Sequence changes in a nanobody designed against Arabidopsis SUV3

The target is the mitochondrial DExH-box ATP-dependent RNA helicase DExH16 (SUV3) of Arabidopsis thaliana.

Target sequence, possibly a single domain: LVEDILKVTGDDVEVHTYERLSPLVPLKVPVSSVSSIKTGDCLVTFSRKDIYAYKKTIERAGKHLCSVVYGSLPPETRTAQATRFNDETNDFDVLVASDAIGMGLNLNISRIIFSTLQKYDGSETRDLTVSEIKQIAGRAGRFQSKFPIGEVTCLHKEDLPLLHSSLKSPSPILERAGLFPTFDLLS

Starting nanobody, numbered sequentially along the chain: DVQLVESGGGLVQPGGSLRLSCAASGFTFSEYDVGWFRQAPGKEREFIGAISWSGYDTTYAVSEKGRFTISRDNSKNTLYLQMNSLRPEDTAVYYCAAGEYSDTFDFEYDYWGQGTLVTVSS

Modelled complex:
Amino acid sequence: LVEDILKVTGDDVEVHTYERLSPLVPLKVPVSSVSSIKTGDCLVTFSRKDIYAYKKTIERAGKHLCSVVYGSLPPETRTAQATRFNDETNDFDVLVASDAIGMGLNLNISRIIFSTLQKYDGSETRDLTVSEIKQIAGRAGRFQSKFPIGEVTCLHKEDLPLLHSSLKSPSPILERAGLFPTFDLLS
Amino acid sequence: DVQLVESGGGLVQPGGSLRLSCAASGFTFSEYDVGWFRQAPGKEREFIGAISWSGYDTTYAVSEKGRFTISRDNSKNTLYLQMNSLRPEDTAVYYCAAGEYSDTFDFEYDYWGQGTLVTVSS
């Protein structure tokens, strides 16, 4: 009797299922070069300026076009960007996004790439929390999707130890704890 | 130094068409996103549309649906705005703008032109 992860403890309800445990594979090698970007990648960063800088850098290599998603986009625009990324008939096959990537959007992400494990929170620059890292990384791969196995890595080798240790730490969000708005998203 | 110079403005009758140009110099035009704005007397500056450095991403304000077309020619360092089906409410000073890392929606643009006046009169 496998239960889906949920923000809910319990009951079990029965259980029904879902099975929705998609494997997440933390990679040991960073994405150090634009040539290593591939279809289905989502590069995560935490400022709008950096989103558009990375989009330009990736597109200049001439192999991919990028959709963008961040929290201050109008809702219709966020939906259109997500739809374009999921659409296999066009060349917009890479996503550059903020931690808003799970805000009600269906995104077929193969690999999450953290450009940094720090963010500015309105008053200071700080490390991402374990919960934030797990929520963002967990967006890679989905049961019954084009990418059922998700991968996660960093742009910079120096960030891999924190990524890996964070993914090993316990998180109430992956258990049925029913505590914060933790469904699929945590911001 | 850096210059953006708009041209092609003038008087046009309602229903008419006009093509604006924006000639750029003093920076590497092909590295910049560029856009068009306008400002009618007594109103705030209004976004019209933008085109990315590569030309692949073009965005228009919803109000300009289907009437305006933005294009760029990187070999001539020039941005264009084709305006069709002009209306009296399109009367405004039209500005081009360029940004190295701006987006098509709400980033600050680094450089602005002086503007060219378009008058649609009936």
């Amino acid at each position: 009797l496998v239960e889906d992860i949920l923000k809910v403890t319990g009951d079990d309800v029965e259980v029904h299922t879902y099975e929705r445990l998609s494997p997440l594979v933390p990679l040991k090698v960073p994405v150090s070069s634009v040539s290593s970007i591939k279809t289905g990648d989502c590069l995560v960063t935490f400022s709008r300026k950096d989103i558009y800088a990375y989009k330009k850098t990736i597109e200049r290599a001439g192999k991919h076009l990028c959709s963008v998603v961040y929290g201050s986009l109008p809702p219709e625009t966020r939906t259109a960007q997500a739809t374009r990324f999921n659409d296999e008939t066009n060349d917009f096959d890479v996503l550059v996004a903020s931690d808003a990537i799970g805000m009600g959007l269906n995104l077929n992400i193969s690999r999450i790439i953290f450009s940094t494990l720090q963010k500015y929170d309105g008053s200071e620059t700080r490390d991402l929390t374990v919960s934030e890292i797990k929520q963002i990384a967990g967006r890679a791969g989905r049961f019954q999707s084009k990418f059922p196995i998700g991968e996660v890595t960093c742009l910079h080798k120096e960030d891999l130890p924190l990524l890996h240790s964070s993914l090993k730490s316990p998180s109430p969000i992956l258990e049925r704890a029913g505590l914060f708005p933790t469904f699929d998203l945590l911001s | 130094d850096v210059q953006l110079v708009e041209s092609g403005g003038g008087l046009v009758q309602p229903g008419g068409s006009l093509r604006l140009s924006c000639a750029a110099s003093g920076f590497t035009f092909s590295e910049y996103d560029v856009g068009w704005f306008r400002q009618a007397p007594g109103k705030e500056r209004e976004f019209i549309g933008a085109i990315s450095w590569s030309g692949y991403d073009t965005t228009y304000a919803v109000s300009e649906k289907g009437r305006f077309t933005i294009s760029r020619d990187n070999s001539k360092n020039t941005l264009y705005l084709q305006m069709n089906s002009l209306r009296p409410e399109d009367t405004a000073v039209y500005y081009c703008a360029a940004g190295e890392y701006s987006d098509t929606f709400d980033f600050e643009y680094d450089y602005w032109g002086q503007g060219t006046l378009v008058t649609v009169s009936s």

All structures and binding effects described here are computed, and experiments would be needed to confirm them.

The binder is first modified through Thr59Tyr in CDR2 and Phe105Leu and Asp106Gly in CDR3, and its predicted affinity stays equally poor. Neither the starting design nor this mutant can be placed reliably on the target, so no contacts can be compared. The starting design remains the parent, the sequence on which the next mutant is built.

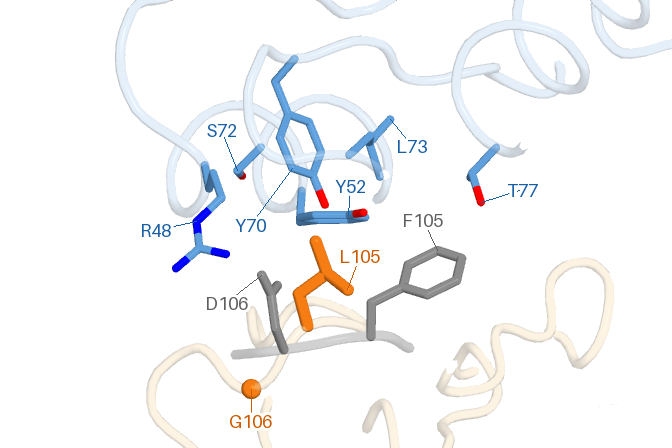
Phe105Leu and Asp106Gly are shown with target residues including Arg48, Tyr70 and Leu73, with old side chains in gray, new ones in orange and the target's in blue. The close-ups each come from a single predicted structure, whose polar contacts are dashed; the text follows the consensus of the predictions, so the two can differ.

The mutant with Thr59Tyr, Thr104Tyr and Phe105Leu matches the parent's poor predicted affinity. CDR3 gains an aromatic ring at position 104 and loses one at 105, but the binding mode remains uncertain. Although it has no clear advantage, this mutant becomes the parent, and all three changes are carried forward.

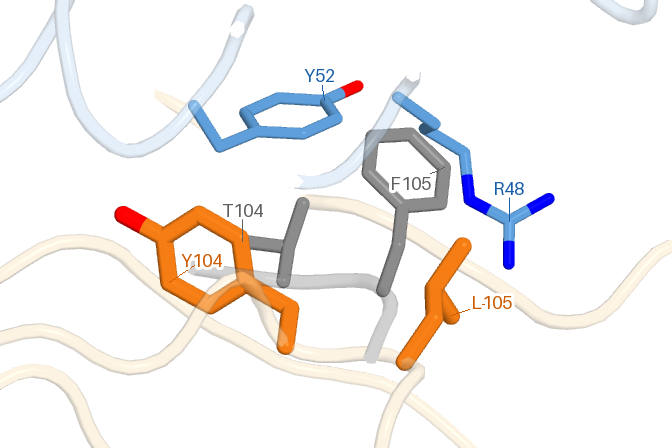
Thr104Tyr and Phe105Leu are shown with target Arg48 and Tyr52, with the old binder overlaid on the new pose.

Under Ser102Pro and Tyr104Thr, the interface is expected to become neither stronger nor weaker. Proline restricts the CDR3 backbone and threonine restores the smaller starting side chain, yet the nanobody still finds no well-defined position on the target. The parent is kept.

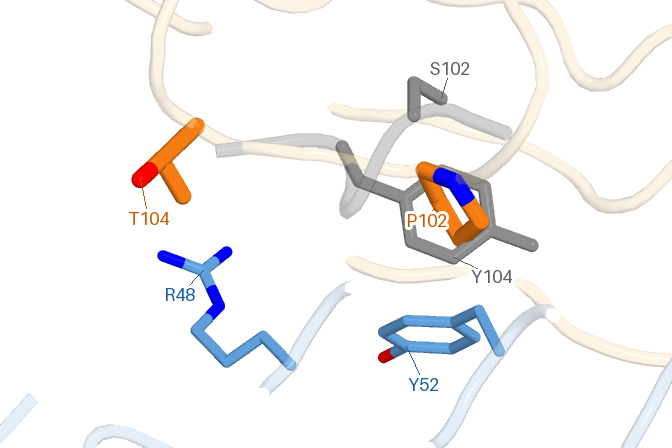
Ser102Pro and Tyr104Thr are shown with target Arg48 and Tyr52, with the old binder overlaid on the new pose.

The binder is next modified through Tyr104Thr and Leu105Tyr, and its computed affinity holds at the same low level. In effect, the tyrosine moves one step along CDR3. Neither arrangement gives contacts that can be trusted, and both changes are dropped.

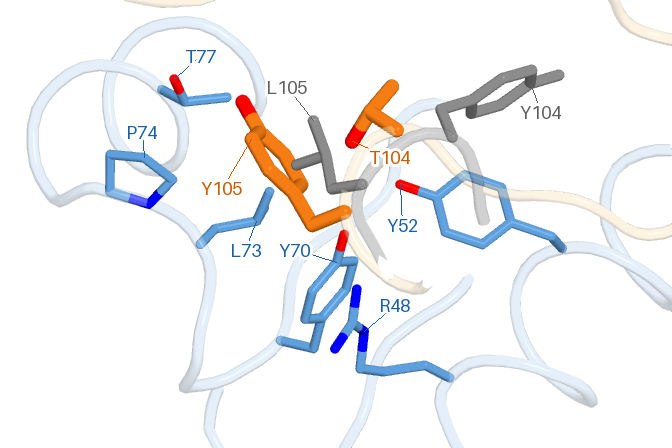
Tyr104Thr and Leu105Tyr are shown in an overlay of the two binders, with target residues including Arg48, Tyr70 and Pro74.

The mutant with Ala50Glu, Tyr104Trp and Asp106Gly is predicted to bind as poorly as the parent. It adds an acid to CDR2, while CDR3 gains a larger ring and trades an acid for a flexible glycine. Its placement is again unresolved, and the parent stands.

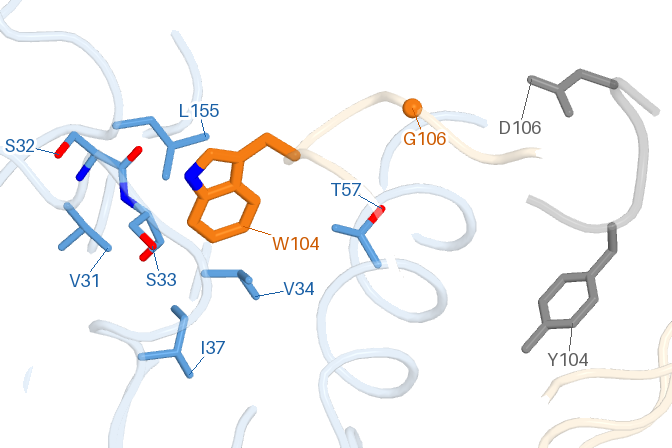
Tyr104Trp and Asp106Gly are shown in an overlay of the two binders, with target residues including Val31, Val34 and Ile37.

Under Tyr104Thr and Leu105Met, the modelled interface is no stronger and no weaker. Methionine is a more flexible hydrophobic residue than leucine, but without a dependable model of the complex its fit cannot be judged. Neither change is retained.

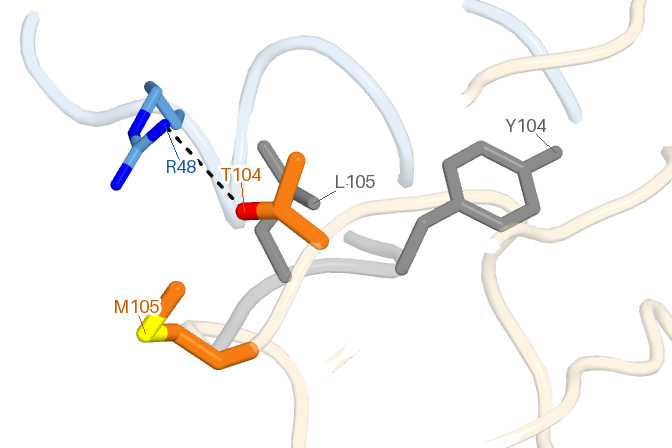
Tyr104Thr and Leu105Met are shown with target Arg48, with the old binder overlaid on the new pose.

The binder is modified through Asp33Glu, Tyr59Trp and Tyr109Ser, one change in each CDR, and its predicted affinity rises sharply. Unlike the parent, this mutant takes up a defined position on the target, though the new side chains do little to explain why. Binder Glu33 only grazes target Lys56, and binder Trp59 and Ser109 make no lasting contact.

The interface is formed by residues that were already present, including binder Trp53 and the Tyr104 and Leu105 introduced earlier. The changes may therefore act indirectly, perhaps by altering how the loops sit, and none can be credited alone. This mutant becomes the parent.

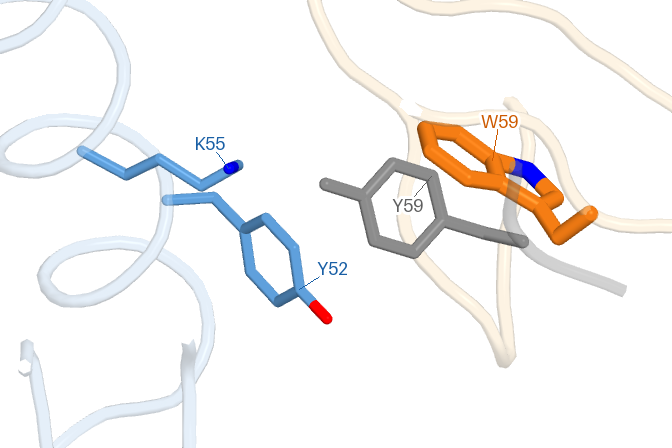
Tyr59Trp is shown with target Tyr52 and Lys55.

The mutant with Trp53Glu, Tyr101Trp, Tyr104Gln, Leu105Gln and Glu108Met has a much lower predicted affinity than the parent. Each change replaces a contact residue. In the parent, binder Trp53 lies against target Lys56, Glu59 and Arg60, and binder Tyr101 against target Lys49 and Tyr52. Binder Tyr104 rests on target Leu73 and Thr77 and hydrogen bonds to Gln81. Binder Leu105 touches target Arg48, and binder Glu108 forms a salt bridge with target Lys49.

The mutant no longer has a reliable binding mode. Long charged side chains such as lysine and arginine offer hydrocarbon surface to aromatic rings and leucines, so making binder positions 53, 104 and 105 more polar plausibly removes useful packing. The five effects cannot be separated, and all five changes are discarded.

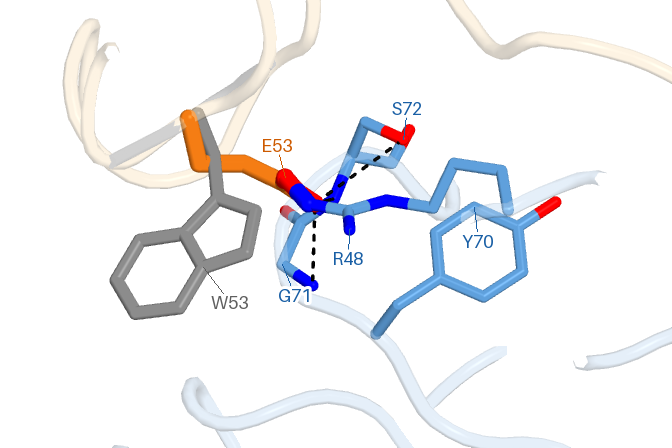
Trp53Glu is shown with target Arg48, Tyr70, Gly71 and Ser72, with the old binder overlaid on the new pose.

Under Glu33Asp, Tyr56His and Ser109Tyr, the interface is predicted to become weaker. Binder Asp33 forms a salt bridge with target Lys56, which the glutamate only brushes, and binder His56 keeps the tyrosine's contact with target Leu65. Binder Asp57 gains contact with target Phe92, and binder Glu100 gains a backbone hydrogen bond to target Lys56. Against these gains, the salt bridge between binder Glu108 and target Lys49 is lost.

The contacts do not readily explain the decline. The smaller ring at binder position 56 or the return of a bulky residue at 109 could contribute, but neither is tested alone. The parent is kept.

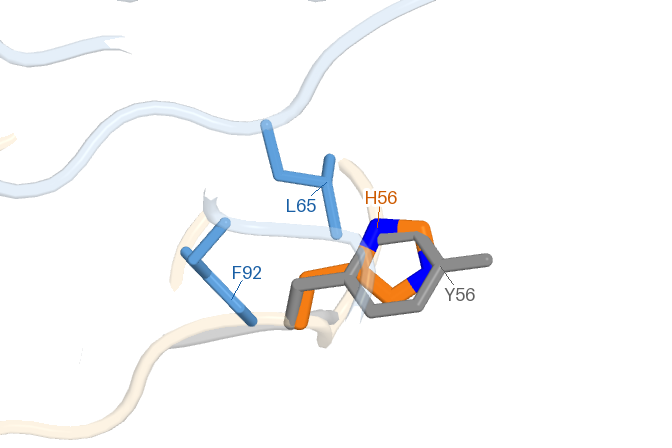
Tyr56His is shown with target Leu65 and Phe92.

The binder is modified through Ser30Asp, Glu33Asp, Ser54His, Tyr56Arg and Gly99Ser, and its computed affinity rises by a large margin. The clearest differences are in CDR2. Where binder Ser54 scarcely reaches target Glu59, His54 hydrogen bonds to it and lies against both it and target Leu65. Binder Arg56 preserves the tyrosine's contact with Leu65, extends to target Phe92 and forms a salt bridge with target Asp91. Both new side chains appear suited to a patch where acids border hydrophobic residues, since each offers a packing surface as well as a partner for a carboxylate.

Binder position 30 has no persistent contact before or after, and Asp33 and Ser99 only brush target Lys56. CDR3 also adjusts: Glu100 gains a backbone hydrogen bond to target Lys56, Tyr101 moves from target Lys49 and Tyr52 to Lys56, Tyr104 gains contact with target Tyr52, and Asp106 loses its salt bridge to target Arg48. The CDR2 pair is a likely source of the gain, although it is not isolated. All five changes pass into the new parent.

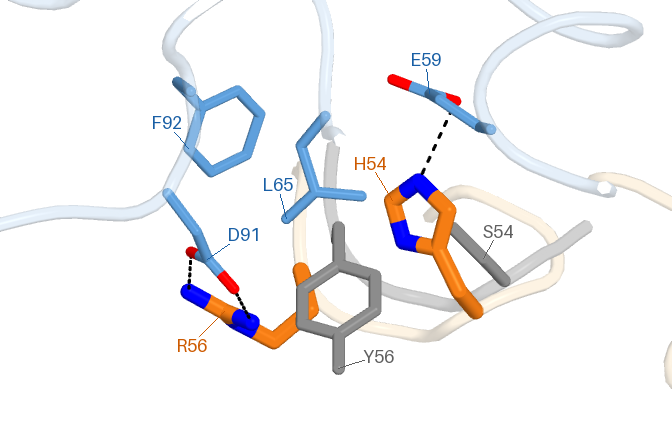
Ser54His and Tyr56Arg are shown with target Glu59, Leu65, Asp91 and Phe92.

The single mutant Glu100Lys has a higher predicted affinity than the parent. This CDR3 position makes a backbone hydrogen bond to target Lys56 with either side chain, and simple charge pairing would not favor one lysine beside another. The differences lie elsewhere: binder Leu105 gains contact with target Leu73, binder Trp53 and Tyr101 leave target Lys56, and binder Glu31 loses a backbone hydrogen bond to target Arg60. One interpretation is that the binder shifts a little, seating Leu105 better against a hydrophobic part of the target. Lys100 is carried forward.

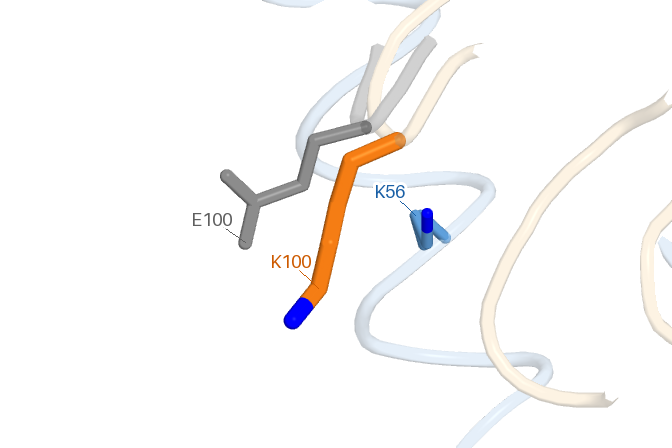
Glu100Lys is shown with target Lys56.

Under Val62Lys, Ser99Gly and Lys100Glu, the interface is expected to stay about as strong as the parent's. In the binder framework, Val62 has no regular partner on the target, whereas Lys62 forms a salt bridge with target Glu76. Binder position 99 makes no stable contact as either residue, and position 100 keeps its backbone hydrogen bond to target Lys56. The new salt bridge may offset the loss of Lys100, but that balance is an inference. The parent is retained.

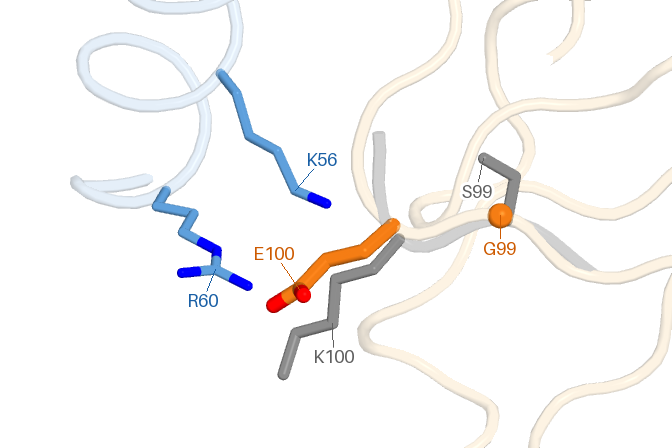
Ser99Gly and Lys100Glu are shown with target Lys56 and Arg60.

The binder is modified through Glu31Gln alone, and its predicted affinity falls. In CDR1, Glu31 lightly touches target Lys56 and Arg60, while Gln31 makes a backbone hydrogen bond to Arg60. Glutamine is similar in size but neutral, so the change probably gives up an attraction to these basic residues.

Elsewhere, binder Asp103 gains contact with target Arg48, but binder Leu105 loses its contacts with target Leu73 and Pro74. Like charges also come together, with binder Asp57 near target Glu59 and binder Lys100 near target Arg60. The repulsion and lost packing may add to the cost, and Glu31 is kept.

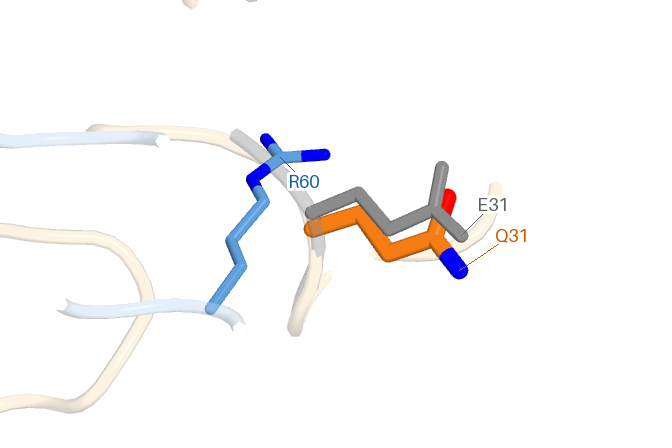
Glu31Gln is shown with target Arg60.

Under Ser52Gln, Ser99Gly and Lys100Glu, the modelled interface becomes weaker. In CDR2, the longer Gln52 reaches target Lys55 with a hydrogen bond that serine does not make. Contacts at binder positions 99 and 100 are unchanged, but binder Leu105 again loses target Leu73. This is consistent with undoing the benefit of Glu100Lys. However, the same two reversions leave that contact intact alongside Val62Lys, so Gln52 may share responsibility. The changes are not adopted.

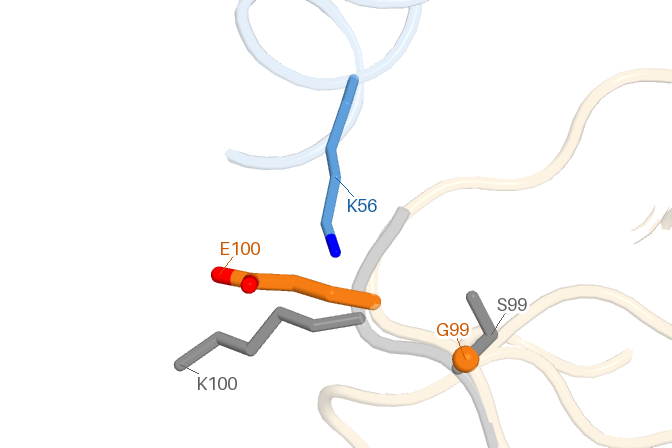
Ser99Gly and Lys100Glu are shown with target Lys56.

The best design overall is the parent established by Glu100Lys. It has a confidently modelled interface and is predicted to bind far better than the starting nanobody. It differs from the start by Ser30Asp, Ser54His, Tyr56Arg, Thr59Trp, Gly99Ser, Glu100Lys, Thr104Tyr, Phe105Leu and Tyr109Ser.

Final sequence: DVQLVESGGGLVQPGGSLRLSCAASGFTFDEYDVGWFRQAPGKEREFIGAISWHGRDTWYAVSEKGRFTISRDNSKNTLYLQMNSLRPEDTAVYYCAASKYSDYLDFESDYWGQGTLVTVSS

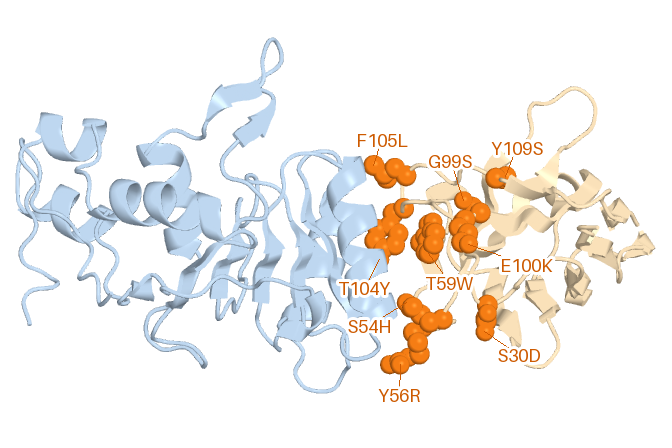
The final complex is shown with the target in pale blue, the binder in pale orange and the side chains that differ from the start as orange spheres.

The predictions favor a binder that combines packing with matched charges, mainly through CDR2 and CDR3. In CDR2, they favor a large aromatic at 53 against target Glu59 and Arg60, a hydrogen-bonding ring such as histidine at 54 for target Glu59 and Leu65, and a long basic residue at 56 that spans target Leu65 and Asp91. Binder Asp57, which is never varied, pairs with target Lys55 and Arg84 and touches Phe92.

In CDR3, the likewise unvaried Asp103 pairs with target Arg48. Tyrosine at 104 lies against target Tyr52, Val68 and Gln81 and hydrogen bonds to Arg84, while leucine at 105 sits among target Arg48, Tyr70, Leu73 and Pro74. Among the later mutants, its contact with Leu73 accompanies better predicted binding. Single changes support lysine over glutamate at binder position 100 and glutamate over glutamine at 31, whereas binder Trp59 and Ser109 are supported only as part of a group.

The predictions argue against replacing the aromatic and aliphatic contact residues together with polar ones, and against shifts that bring like charges together or draw binder Leu105 away from the target. They also caution against judging a change by one new hydrogen bond or salt bridge, since several mutants gain one without any rise in predicted affinity.